The target is the head decoration protein from Alphaproteobacteria.

Target sequence: MSTMTERARDLEVVLSEANGYRSRDTITIAAGAGDLDAGTVLGQVSSSKEYVPADPDAVDGSEVAAAVLLYRTDASVNSAKAVALVRDAEVKKPVLIFGAGFTTDELKTTAQLQLINIGIIPR

Starting binder sequence: SYEELEEFYERWERRERELERKVRDHFSNMGPDSKGYHKELAKLEKEYKEVQAMLEELRRREEELERQQ

The structures and binding outcomes described here were all computed from models of the interface; none has been measured in the laboratory.

The first mutant combined the swaps V23M and R24W, neighbors on helix 1 of the binder. It was predicted to impair binding severely, so the parent sequence stayed as it was. In the parent, V23 sat against the target's L113 and I116, while R24 lay along the target's N117. The model found no trustworthy placement for the mutant, so its new contacts cannot be read. One plausible reason is that W24 gave up a charged side chain beside the polar N117 for a bulky, mostly nonpolar one, but the pair does not show which swap did the harm.

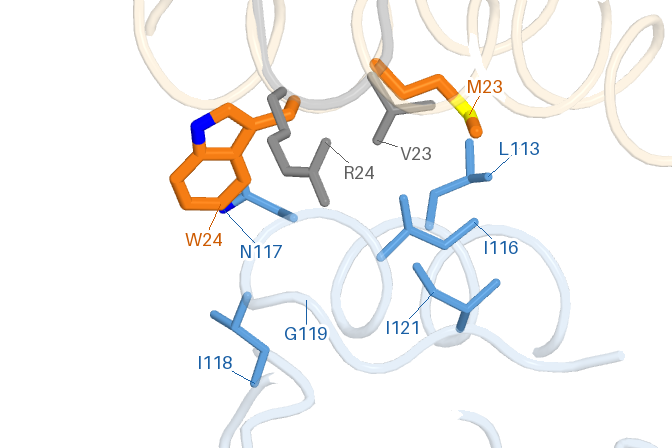
Close-up of V23M and R24W on the earlier design's pose, with the old side chains in gray, the new ones in orange and target residues including L113, I116 and N117 in blue. Dashes in these pictures mark polar contacts in a single prediction; only those that persist from model to model count as bonds in the text.

The second mutant carried V23I on helix 1 and E45R on helix 2. It ranked higher than the parent sequence in predicted binding, and both swaps were carried forward. I23 kept the contacts of V23, touching the target's L113 and I116. At position 45, E45 had rested on the target's T109, T110 and L113, with an H-bond to T110. R45 kept the H-bond and the two threonines, left L113 and reached E106. Replacing a negative side chain with a positive one near the acidic E106 probably helped, although the two swaps were not separated.

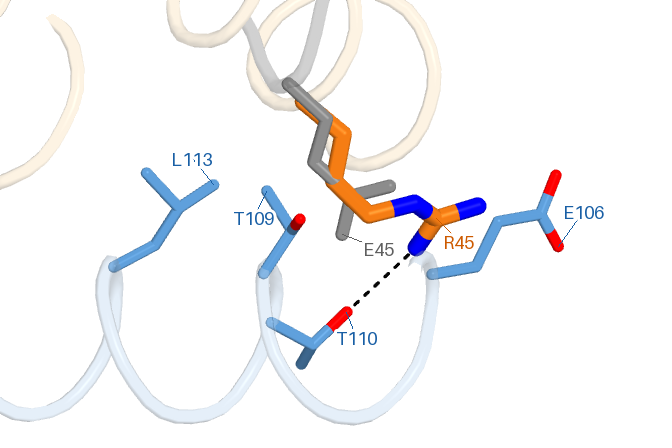
Close-up of E45R beside the target's E106, T109, T110 and L113.

Next came E20Q on helix 1 with R45M on helix 2. Predicted binding was essentially unchanged, and the parent sequence was kept. Q20 still touched the target's I116 but no longer formed the salt bridge that E20 had made with R123. M45 stayed against E106, T109 and T110 without the H-bond to T110, and the binder's Y48 lost an H-bond to the target's K93. Several polar contacts vanished at little net cost, perhaps because the nonpolar packing survived; the contacts alone do not settle it.

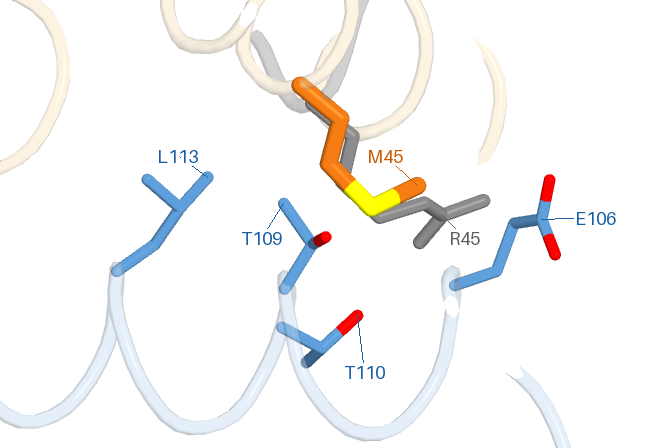
Close-up of R45M beside the target's E106, T109, T110 and L113.

The following mutant paired R24S with R45H. Its predicted affinity decreased greatly, and neither swap was kept. The parent's R24 had lain against the target's N117, and R45 had covered E106, T109 and T110 while H-bonding to T110. No reliable pose emerged for the mutant. Both replacements are shorter than arginine, so a loss of reach is a reasonable inference, with the blame unassigned between them.

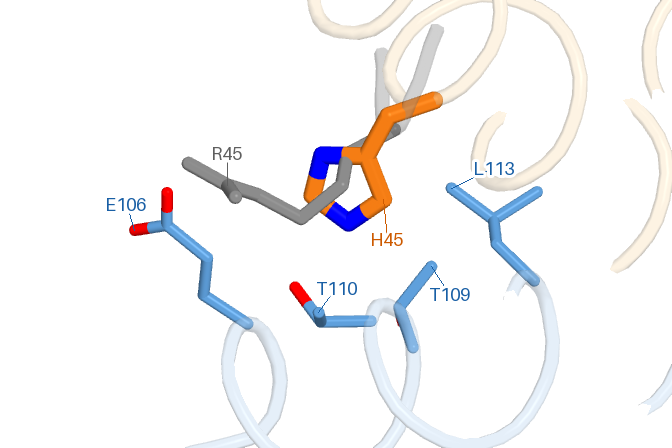
Close-up of R45H beside the target's E106, T109, T110 and L113.

L44K and R45Y then changed two adjacent residues on helix 2. The combination was computed to be strongly unfavorable, and the parent sequence stood. L44 had made only marginal contact with the target's L113, whereas R45 was well engaged with E106, T109 and T110. The mutant's interface could not be modelled with confidence. Y45 lacks arginine's positive charge near E106, and K44 places a charge close to a nonpolar leucine; either may have contributed.

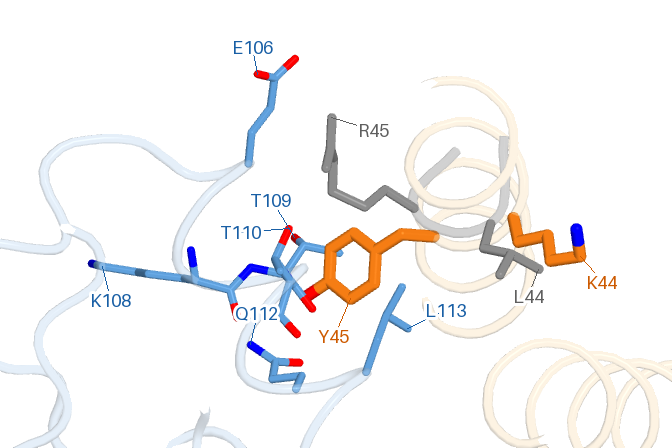
Close-up of L44K and R45Y on the earlier design's pose, with target residues including E106, T109, T110 and L113.

Another mutant joined R24W on helix 1 to L41A on helix 2. Predicted binding was greatly reduced, and the parent sequence was retained. R24 had rested on the target's N117, while L41 had only grazed T110 and L113. Once more the model offered no dependable pose. As in the first mutant, W24 removed a charge beside a polar asparagine, and A41 also trimmed a nonpolar side chain, so the cause remains shared.

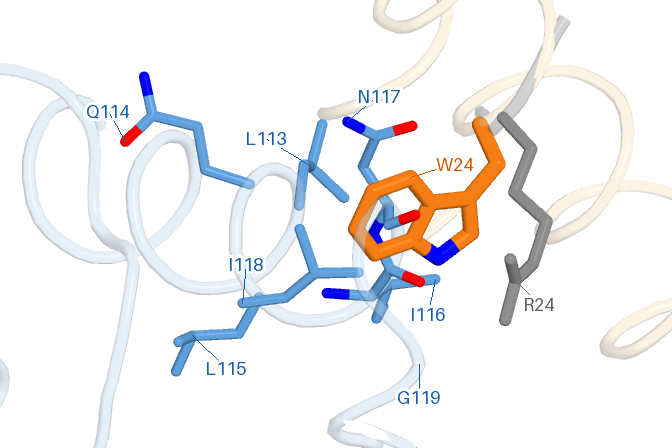
Close-up of R24W on the earlier design's pose, with target residues including L113, I116 and N117.

E20D and Y48Q were tried together, one on each helix. This mutant ranked far lower in predicted binding and was not carried forward. E20 had touched the target's I116 and held a salt bridge with R123. Y48 was a busier residue, lying against T109, Q112, L113 and I116 and H-bonding to K93 and Q112. No credible arrangement was found for the replacements. Q48 has no aromatic ring to cover the nonpolar L113 and I116, which may explain part of the loss, while D20 keeps the negative charge on a shorter side chain.

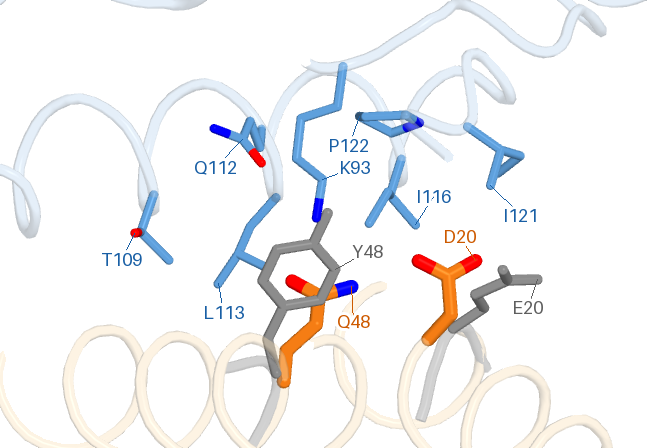
Close-up of E20D and Y48Q on the earlier design's pose, with target residues including K93, Q112, L113, I116 and I121.

L41H and R45K, both on helix 2, made up the next mutant. It was predicted to impair binding by a wide margin, leaving the parent sequence in place. L41 had little contact with the target's T110 and L113, and R45 had its usual hold on E106, T109 and T110. The mutant gave no pose firm enough to interpret. K45 preserves the positive charge, so charge loss at that position cannot be the reason; the more polar H41 near L113 is one suspect, but not a proven one.

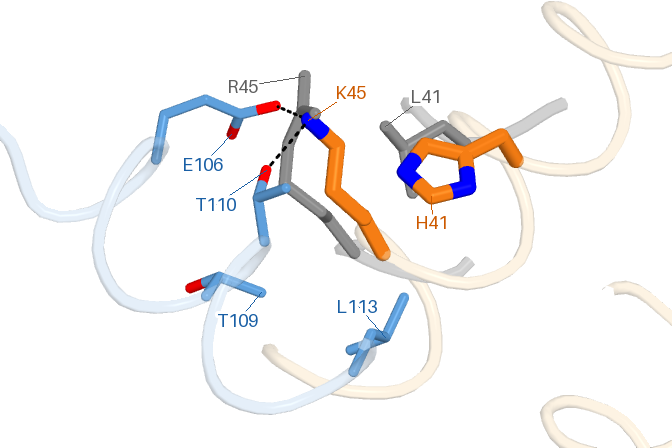
Close-up of L41H and R45K beside the target's E106, T109, T110 and L113.

F27L, on helix 1, was tested alone. The swap was computed to be highly unfavorable, and F27 was retained. F27 had nestled against the target's L113, Q114 and N117. The model could not place L27's interface confidently. Because nothing else changed, the predicted loss belongs to this swap: leucine is nonpolar too, but it is smaller and lacks the aromatic ring, which suggests that this spot relies on the ring's surface.

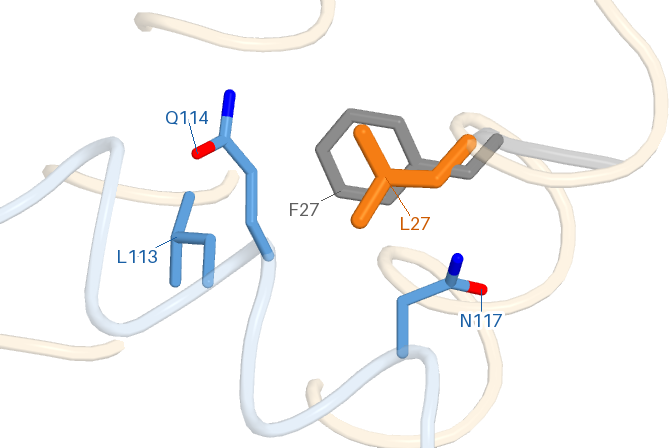
Close-up of F27L on the earlier design's pose, beside the target's L113, Q114 and N117.

R24L was then combined with Y48K. Predicted affinity decreased sharply, and both parent residues stayed. R24 had contacted the target's N117, and Y48 had covered T109, Q112, L113 and I116 while H-bonding to K93 and Q112. The mutant had no pose worth reading. K48 would put a positive charge near the target's like-charged K93 and remove an aromatic ring from its nonpolar neighbors, a likely handicap, though L24 also lost a charge beside N117.

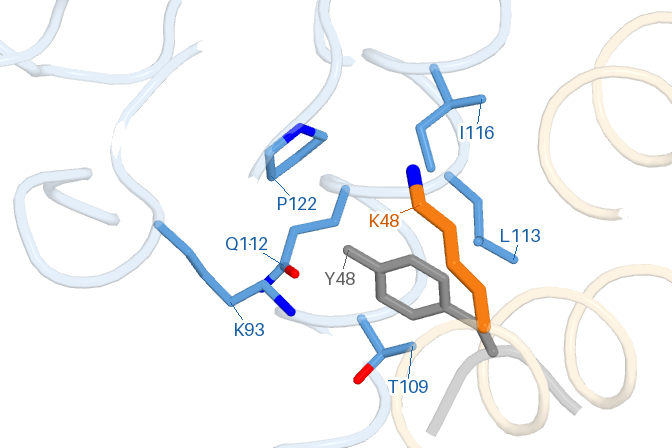
Close-up of Y48K on the earlier design's pose, with target residues including K93, Q112, L113 and I116.

E16Q and F27T both fell on helix 1. Predicted binding was reduced drastically, and the parent sequence did not change. E16 had formed a salt bridge with the target's R123, and F27 had packed against L113, Q114 and N117. No solid pose was returned. Q16 cannot form that salt bridge, and T27 is much smaller than phenylalanine. Since F27L was harmful by itself, the change at 27 is a natural suspect, but the effect of E16Q remains unknown.

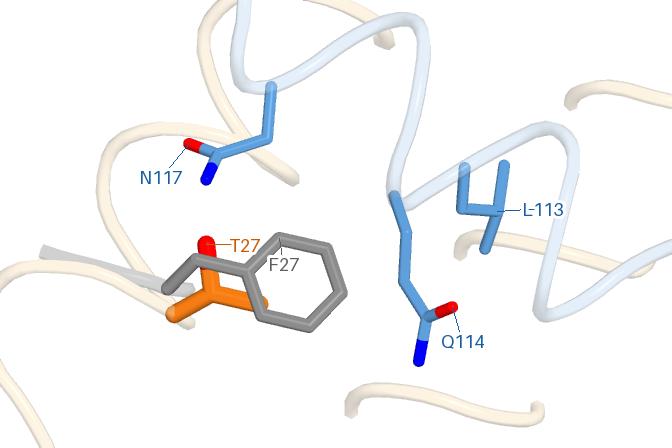
Close-up of F27T on the earlier design's pose, beside the target's L113, Q114 and N117.

Next, E20L accompanied F27V, again on helix 1. The mutant ranked much lower in predicted binding, and neither swap was adopted. E20's contacts were the target's I116 and R123, the latter through a salt bridge; F27's were L113, Q114 and N117. The modelled interface was too uncertain to show what replaced them. V27 is small and has no ring, consistent with the result for L27, so this mutant says little about whether a nonpolar residue can work at 20.

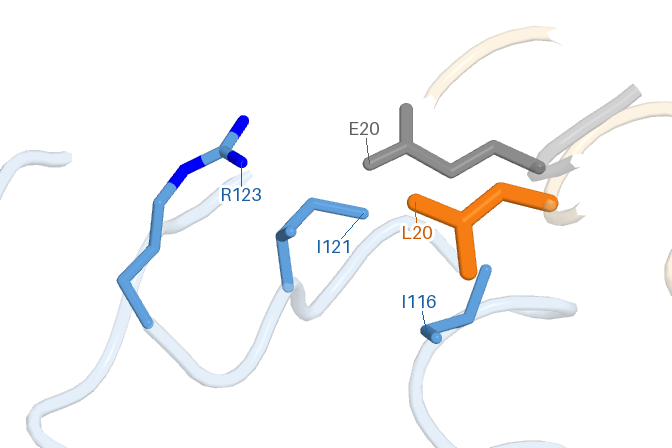
Close-up of E20L on the earlier design's pose, beside the target's I116, I121 and R123.

L41M and Y48T followed on helix 2. Together they were computed to be very unfavorable, and the parent sequence held. L41 had barely met the target's T110 and L113, while Y48 had its broad contacts with T109, Q112, L113 and I116 and its H-bonds to K93 and Q112. The mutant lacked a trustworthy pose. T48 is far smaller than tyrosine and has no ring, so lost coverage at 48 is the likelier explanation, with M41's share unresolved.

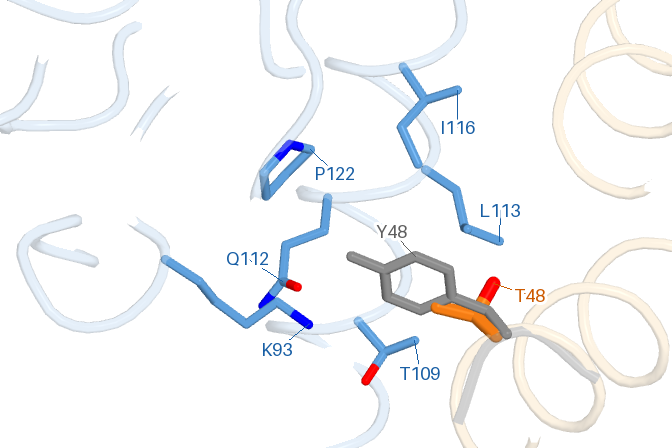
Close-up of Y48T on the earlier design's pose, with target residues including K93, Q112, L113 and I116.

Another helix 1 pair was E20L with F27Y. It was predicted to impair binding heavily, and the parent sequence remained. The contacts at stake were E20's with the target's I116 and R123, and F27's with L113, Q114 and N117. The model did not settle on a pose. Y27 keeps the aromatic ring, so ring loss cannot be the reason here; its added polar hydroxyl may fit poorly, or E20L may be responsible.

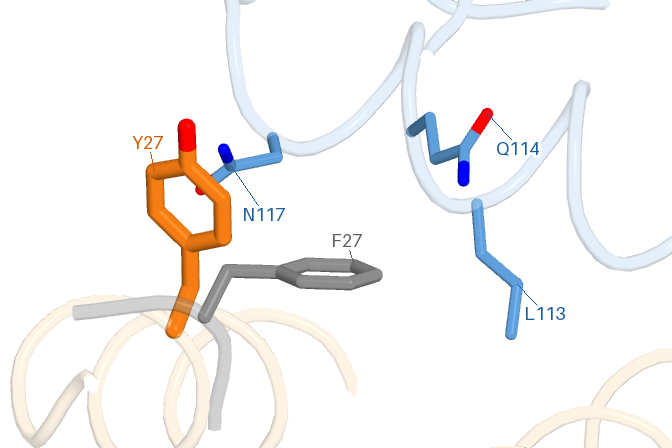
Close-up of F27Y on the earlier design's pose, beside the target's L113, Q114 and N117.

E20D then appeared alongside F27M. Predicted binding fell by a large amount, and both swaps were dropped. D20 retains the negative charge that E20 used opposite the target's R123, but on a shorter side chain. M27 is nonpolar yet lacks the ring that F27 had set against L113, Q114 and N117. With no confident interface to inspect, the loss of the ring is a fair inference, and the effect of D20 stays open.

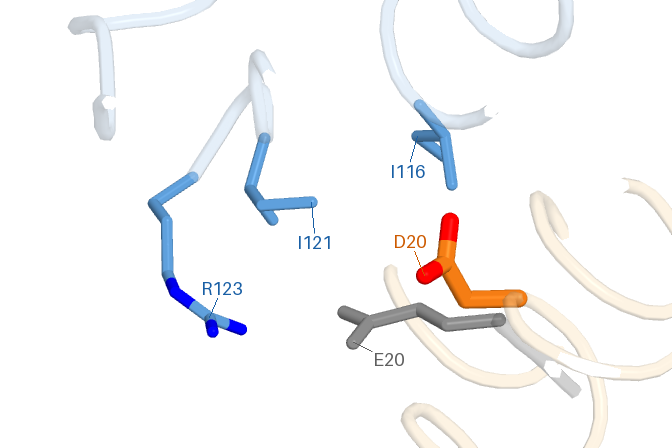
Close-up of E20D on the earlier design's pose, beside the target's I116, I121 and R123.

Y48W, on helix 2, was tested alone. The swap was predicted to improve binding, and W48 entered the parent sequence. Y48 had H-bonded to the target's K93 and Q112 and touched T109, Q112, L113 and I116. W48 gave up those H-bonds and the T109 contact, held on to L113 and I116, and gained I121. A larger aromatic surface against three nonpolar residues probably outweighed the lost polar contacts.

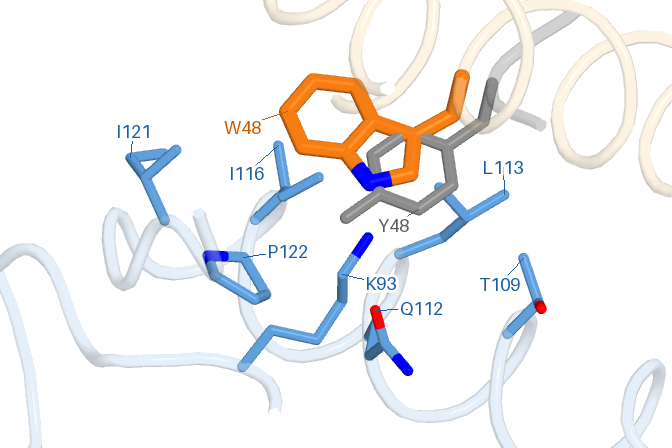
Close-up of Y48W, with target residues including K93, Q112, L113, I116 and I121.

E20V and I23V came next, both on helix 1, the second restoring the starting residue. Predicted affinity increased, and both were carried forward. E20 had touched the target's I116 and I121 and bridged to R123; V20 kept only I116. V23 held L113 and I116 and added N117. Elsewhere, the binder's W12 reached R123, W48 gained an H-bond to Q112, and Q52 gained one to the backbone of P122, while K49 lost its packing on T109. A nonpolar V20 beside I116 may suit this patch, but the gain belongs to the pair.

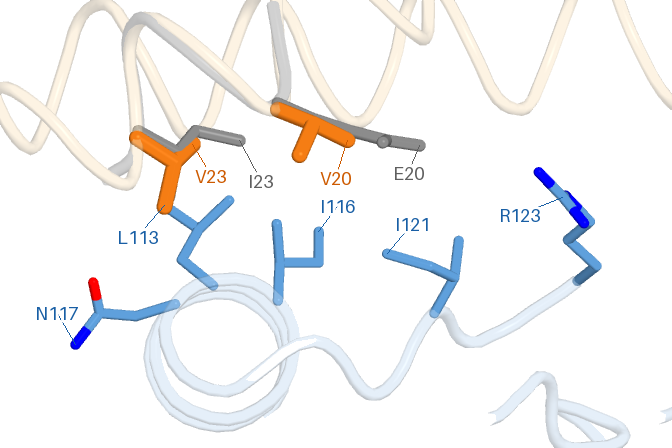
Close-up of E20V and I23V, with target residues including L113, I116, N117 and R123.

V23Y on helix 1 was then joined with R45N on helix 2. This mutant was computed to be far less favorable, and the parent sequence was unchanged. V23 had fitted against the target's L113, I116 and N117, and R45 against E106, T109 and T110. No reliable pose came back. Y23 is much bulkier than valine, and N45 is shorter than arginine and uncharged; either could plausibly have hurt.

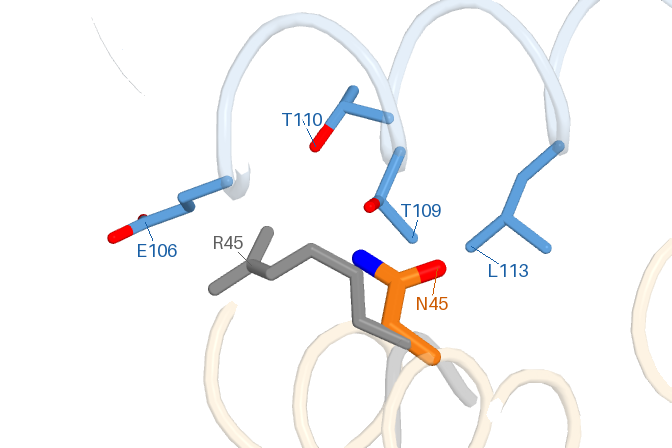
Close-up of R45N on the earlier design's pose, beside the target's E106, T109, T110 and L113.

The overall best was therefore the mutant that brought in V20 and V23. It differs from the starting sequence by E20V, E45R and Y48W, and its predicted binding ranks far higher.

Best binder sequence: SYEELEEFYERWERRERELVRKVRDHFSNMGPDSKGYHKELAKLRKEWKEVQAMLEELRRREEELERQQ

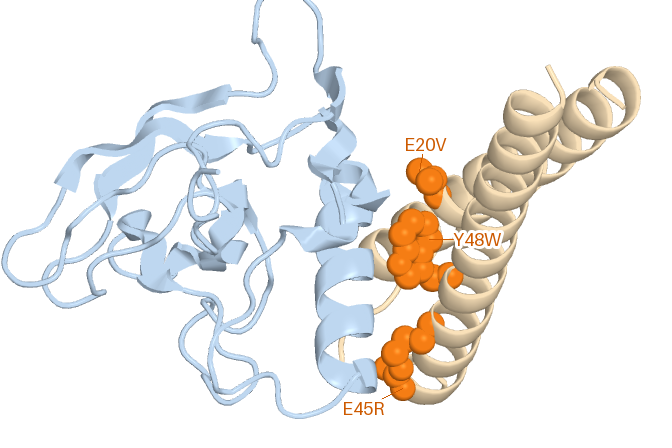
The whole complex, with the target in pale blue, the binder in pale orange and the side chains that differ from the start as orange spheres.

Taken together, the predictions favor a binder that covers the target's nonpolar L113 and I116 and makes polar contacts around them. Position 27 calls for phenylalanine: leucine failed alone, and every other replacement failed in company. Position 48 favors a large aromatic, with tryptophan ahead of tyrosine; the smaller or charged residues tried there all failed, though always in pairs. Position 23 accepts compact valine or isoleucine, while methionine and tyrosine appeared only in failed pairs. At position 20, valine looks acceptable and the salt bridge to R123 dispensable, but the failures of leucine and aspartate were entangled with other swaps. Arginine suits position 45 near E106, yet methionine did about as well in its pair, so the charge may not be essential. R24, beside N117, is best left alone, since every mutant that changed it fared far worse, though never by itself. E16 and K49, which form salt bridges with the target's R123 and D105, are sensible to keep, but neither was tested in isolation. What the predictions most clearly warn against is shrinking the aromatic residue at 27.